Designing a minibinder against a bacterial PaaX-like repressor domain

The site on this target, a bacterial protein containing the central Cas2-like domain of a PaaX-like transcriptional repressor, posed a problem of mixed chemistry. Nonpolar side chains on a helix and nearby strands lay among exposed backbone groups and charges of both signs. A binder had to cover the greasy surface while still satisfying the polar groups around it.

Target sequence: MAFNNDLLTVLFRNTMSYKLLREFAHKRRQKEVKDSVLRTTLYRLRKQGLVVQKDGKWSITNLGKDFLKRKEKAKIWEHGLYDKSLRERDKNMIIAFDIPESERRKRDWLRVELRLLGFDPIQKSVWFGPYPLPREFIQSLGKLELITYLKFFRARKDEVV

Starting binder, 63 residues: SLEEYKENILKFLELQGADTVKEAIRIARELLEILEAFGSPKYKEYIKAVKEVLKELEEEEKQ

All structures and changes in binding described here were computed, and none was measured. Each variant was made from the incumbent, the best design up to that point, and compared with it. Replacements were always in the binder.

1. Ser40Arg was predicted to bind worse, so the starting design remained the incumbent. Serine, in a binder loop, had packed against the target's Glu145 and hydrogen-bonded to it. Arginine kept the packing and formed a salt bridge instead. An exposed ion pair may not have repaid the cost of ordering a long, flexible side chain.

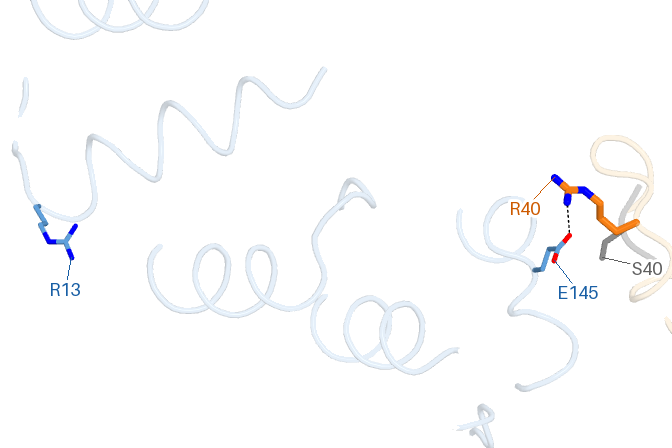
Ser40Arg with target Arg13 and Glu145, showing the old side chain in gray, the new one in orange and target residues in blue. The close-ups each come from a single predicted structure, whose polar contacts are dashed; a bond that most other predictions lack is treated as absent in the text.

2. Gln16Leu, Gly39Glu and Ser40Asp together brought a large predicted loss and were discarded. No reliable binding pose emerged, so explanations were tentative. Leucine could not reproduce Gln16's hydrogen bond to the backbone of target Leu133, and the two new loop acids might have repelled target Glu145.

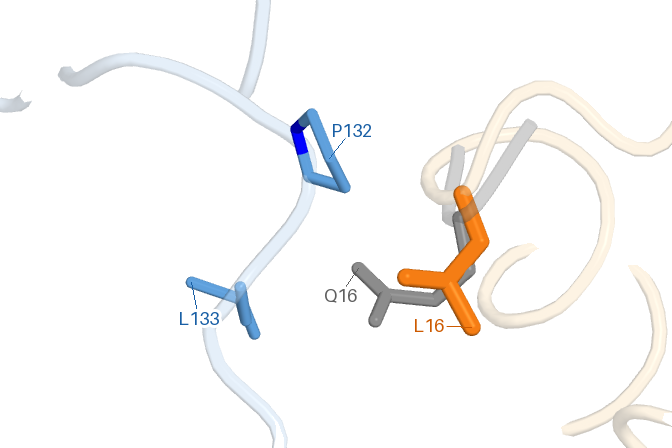
Gln16Leu, overlaid on the earlier design's pose, with target Pro132 and Leu133.

3. Asn8Phe, Gly39Tyr and Tyr43His were expected to reduce affinity and were not kept. Phe8 still lay against target Lys151 and Phe152 but lacked asparagine's hydrogen bonding to the target backbone. Tyr39 found no lasting partner. His43 touched only target Glu145, giving up tyrosine's bonds to the backbone of Leu141 and Gly142. Either loss of backbone bonding could have mattered.

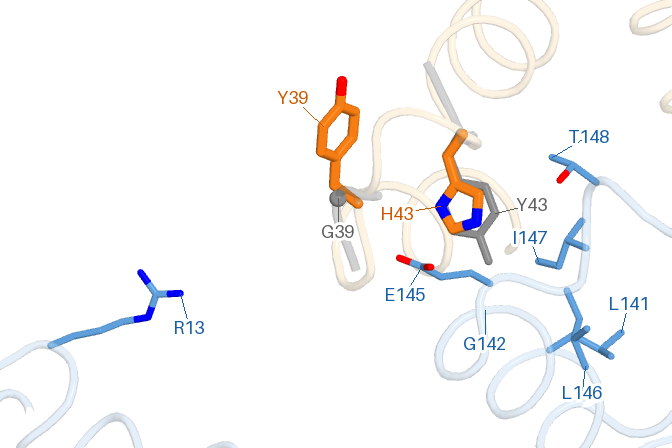
Tyr43His and Gly39Tyr near target Arg13, Leu141, Gly142, Glu145 and Thr148.

4. With Leu15Lys and Leu31Ala, predicted binding fell sharply, and the incumbent stood. Leu15, in the binder's first helix, had nestled among target Met93, Tyr131, Phe152, Phe153 and Arg154, while Leu31 had only grazed Ile138 and Ile147. The variant could not be placed with confidence. Burying a charge at 15 was a plausible cause, as was weakening the binder's own packing at 31.

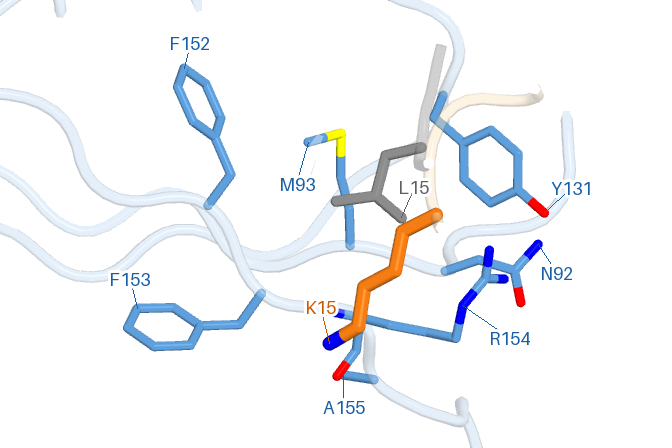
Leu15Lys, overlaid on the earlier design's pose, among target Met93, Tyr131, Phe152, Phe153 and Arg154.

5. Lys42Asp gave a predicted loss and was dropped. From the third helix, lysine had formed a salt bridge with target Glu103 and a hydrogen bond with Tyr149. Aspartate held no steady contact, and binder Ser40 also let go of target Glu145. A short acid probably suited this acidic neighborhood poorly.

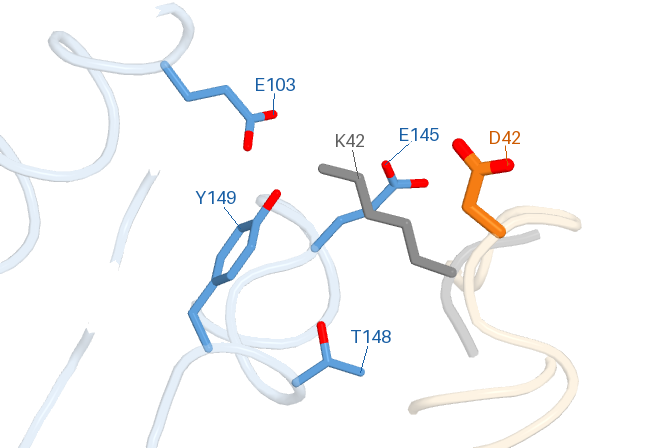
Lys42Asp with target Glu103, Glu145, Thr148 and Tyr149.

6. Glu14Gln with Gln16Leu was predicted to bind far worse and was set aside. The pose was again uncertain. Gln14 lacked the charge for glutamate's salt bridge to target Arg154, and Leu16 could not hydrogen-bond through its side chain to Leu133. Gln16Leu had now appeared in two large predicted losses, though never alone.

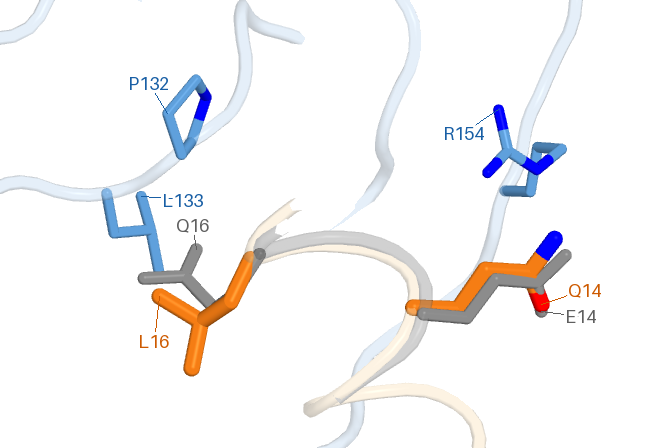
Gln16Leu and Glu14Gln, overlaid on the earlier design's pose, with target Pro132, Leu133 and Arg154.

7. Phe38Val was expected to enhance affinity, and this variant became the incumbent. Valine, in the second helix, rested on target Gly142 and Lys143 just as phenylalanine had. Meanwhile target Ile147 lost contact with binder Leu35 and gained it with Tyr43. A smaller side chain may have let the binder settle more comfortably against the target helix.

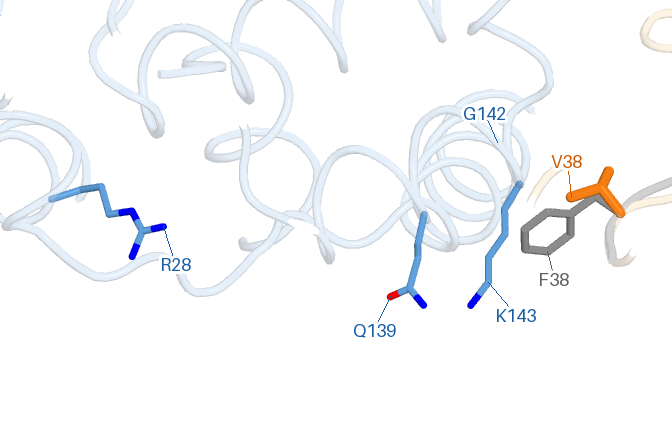
Phe38Val with target Gln139, Gly142 and Lys143.

8. Tyr5Leu left predicted binding about the same and was not adopted. Tyrosine, early in the first helix, had touched target Thr148, whereas leucine had no steady partner. Binder Asn8 and Tyr43 also lost some packing. These contacts apparently contributed little.

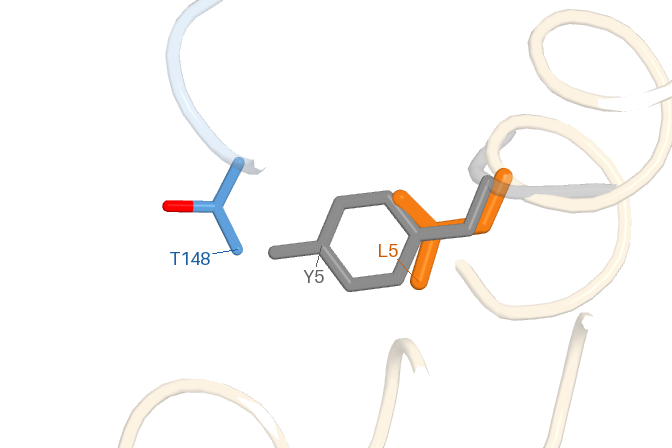
Tyr5Leu beside target Thr148.

9. Glu14Lys, Leu15Met and Val38Ser produced no clear predicted change, so the incumbent stayed. Lys14 lost the salt bridge to target Arg154, flexible Met15 preserved leucine's contacts, and Ser38 only brushed the target. Binder Leu35 regained target Ile147, and Tyr43 gained a hydrogen bond to the backbone of Leu146. The salt bridge seemed dispensable, unless those gains masked its loss.

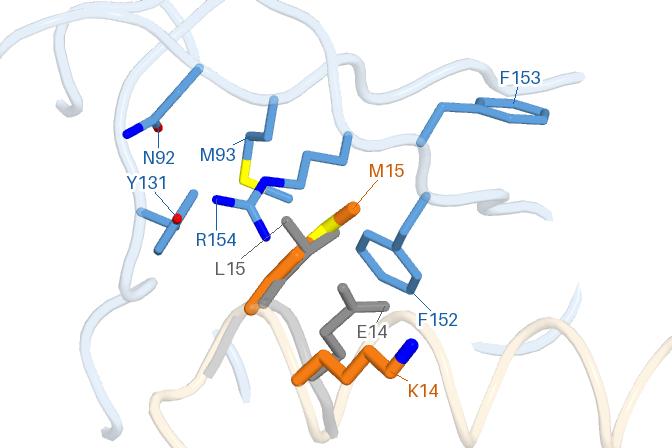
Leu15Met and Glu14Lys with target Met93, Tyr131, Phe152, Phe153 and Arg154.

10. Leu15Phe and Ser40Lys were expected to reduce affinity greatly and were rejected. Phe15 touched the same target residues as leucine, though binder Glu14 stopped packing on Arg154. Lys40 traded serine's hydrogen bond for a salt bridge to target Glu145, as arginine had. Crowding by the rigid ring was possible, but the contacts did not explain so large a change.

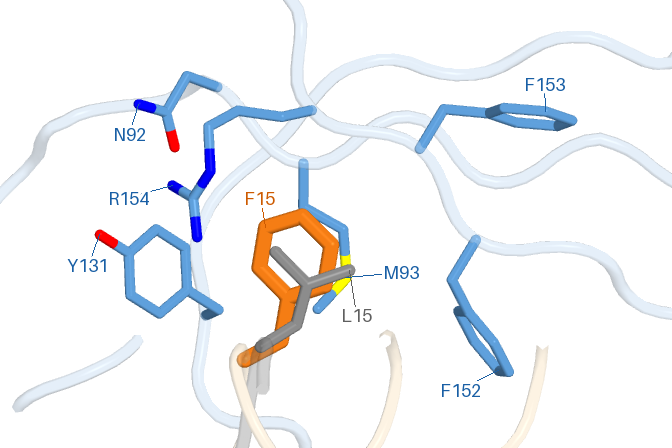
Leu15Phe among target Met93, Tyr131, Phe152, Phe153 and Arg154.

11. Lys11Asn and Ile34Leu yielded a predicted gain, and both passed into the new incumbent. Lys11 had by then scarcely reached target Phe152, whereas asparagine hydrogen-bonded to its backbone. Leu34 kept target Ile138 and Gln139 and took over Gly142 from binder Val38. Binder Tyr43 also bonded to the backbone of target Glu145. These additions may have outweighed some lost packing and the approach of binder Lys42 to the like-charged target Lys106.

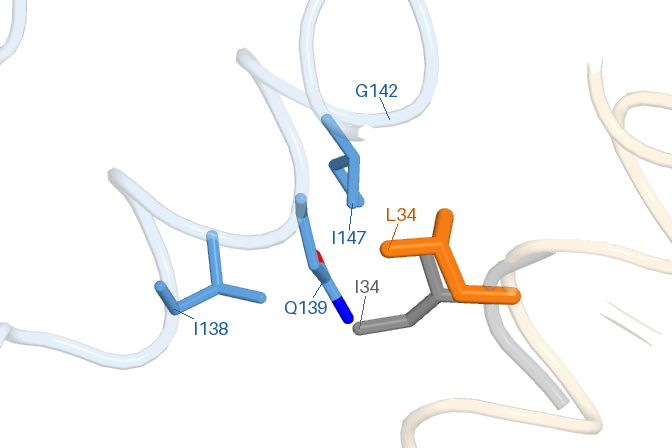
Ile34Leu with target Ile138, Gln139, Gly142 and Ile147.

12. Val38Asp was predicted to bind much worse and went no further. Valine had packed on target Lys143. Aspartate formed no salt bridge with that lysine and instead sat close to target Glu145, so repulsion between the two acids was the likely explanation.

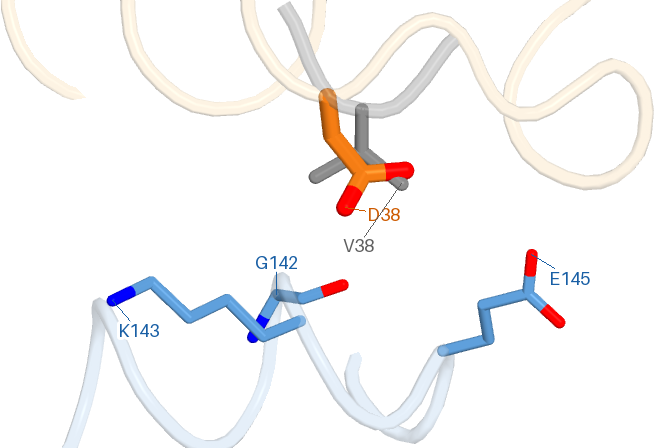
Val38Asp with target Gly142, Lys143 and Glu145.

13. Leu15Ala, Leu31Phe and Leu34Ile were predicted to bind better, and this variant replaced the incumbent. Ala15 retained only target Met93 and Phe153, but Phe31 packed on Ile138 and Ile147, where leucine had barely reached the latter. The restored Ile34 exchanged target Gly142 for Arg135. Binder Gln16 gained target Met93, Glu14 swapped its salt bridge to Arg154 for packing and a backbone hydrogen bond, and Asn11 lost its bond to Phe152. Moving bulk from the first helix to the second may have improved the fit, though no single replacement could be credited.

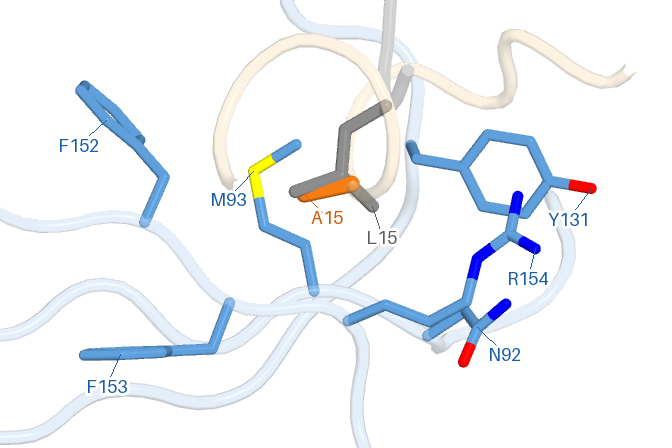
Leu15Ala among target Met93, Tyr131, Phe152, Phe153 and Arg154.

14. Glu14Gln, Gln16His and Ile34Val caused a steep predicted loss and were not retained. Gln14 hardly touched target Arg154, and the shorter Val34 no longer reached Arg135. His16 kept glutamine's contacts, including the bond to Leu133. Binder Ala15 lost target Phe153, and Tyr43 lost its bond to Leu141, suggesting a loosening across the interface that could not be traced to one replacement.

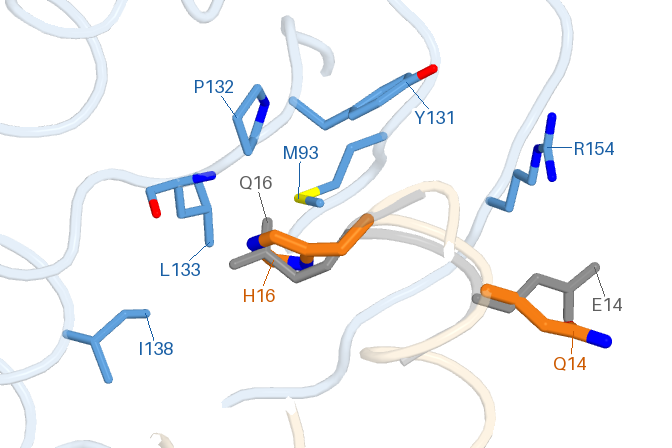
Gln16His and Glu14Gln with target Met93, Pro132, Leu133 and Arg154.

15. Glu30Asp made little difference to predicted affinity, and glutamate stayed. Both acids formed a salt bridge from the second helix to target Arg135, whose flexible side chain presumably accommodated either length.

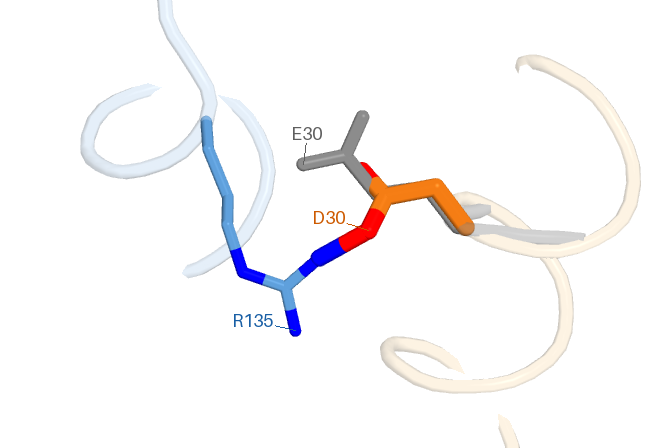
Glu30Asp beside target Arg135.

16. For Val38Ser, predicted binding was essentially unchanged, and valine was kept. Serine only skimmed target Gly142, whereas valine had packed on Gly142 and Lys143. Taken with the phenylalanine and aspartate results, this suggested that being small and uncharged mattered more here than the packing itself.

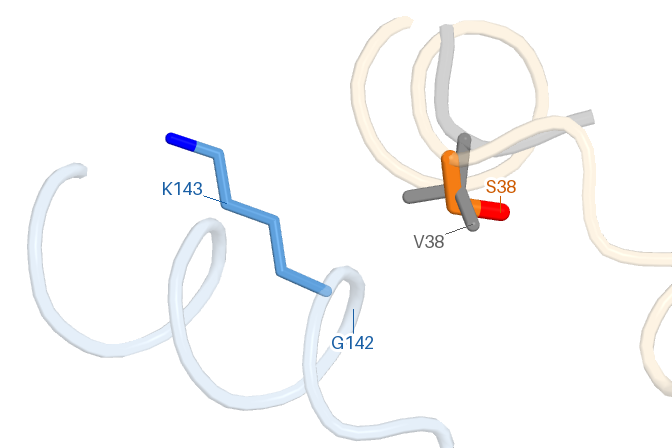
Val38Ser with target Gly142 and Lys143.

The best design overall was variant 13, which carried Lys11Asn, Leu15Ala, Leu31Phe and Phe38Val relative to the start. It was predicted to bind far better than the starting design, and its interface was modelled with confidence.

Final sequence: SLEEYKENILNFLEAQGADTVKEAIRIAREFLEILEAVGSPKYKEYIKAVKEVLKELEEEEKQ

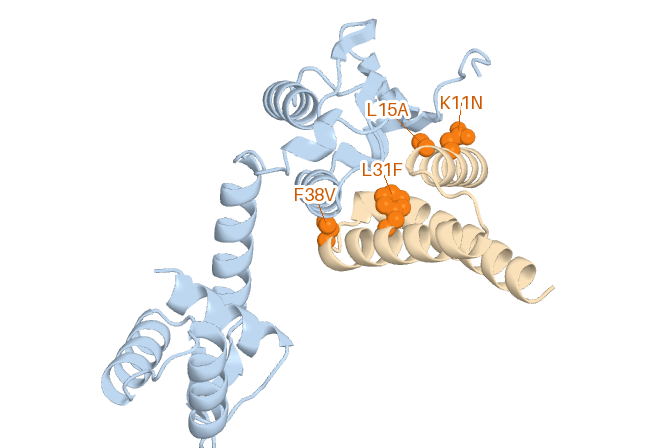
The final complex, with the target in pale blue, the binder in pale orange and side chains that differ from the start as orange spheres.

The predictions favored a nonpolar center, with binder Phe12, Phe31, Ile34 and Tyr46 together covering target Ile138, Ile147 and Phe152. They also favored hydrogen bonds to the target backbone, from Gln16 to Leu133 and from Tyr43 to Leu141 and Gly142, although neither position was varied alone. Binder position 15 accommodated alanine, leucine or methionine, and position 38 did best with a small, uncharged side chain. At the rim, the favored design set acids at 30 and 33 against target Arg135, Glu14 and Asp19 against Arg154, and Ser40 and Lys42 against Glu145.

The predictions argued against acids at binder positions 38 and 42, phenylalanine at 38 and a long basic side chain at 40. Lysine or phenylalanine at 15 and leucine at 16 also looked best avoided, though each appeared only alongside other replacements.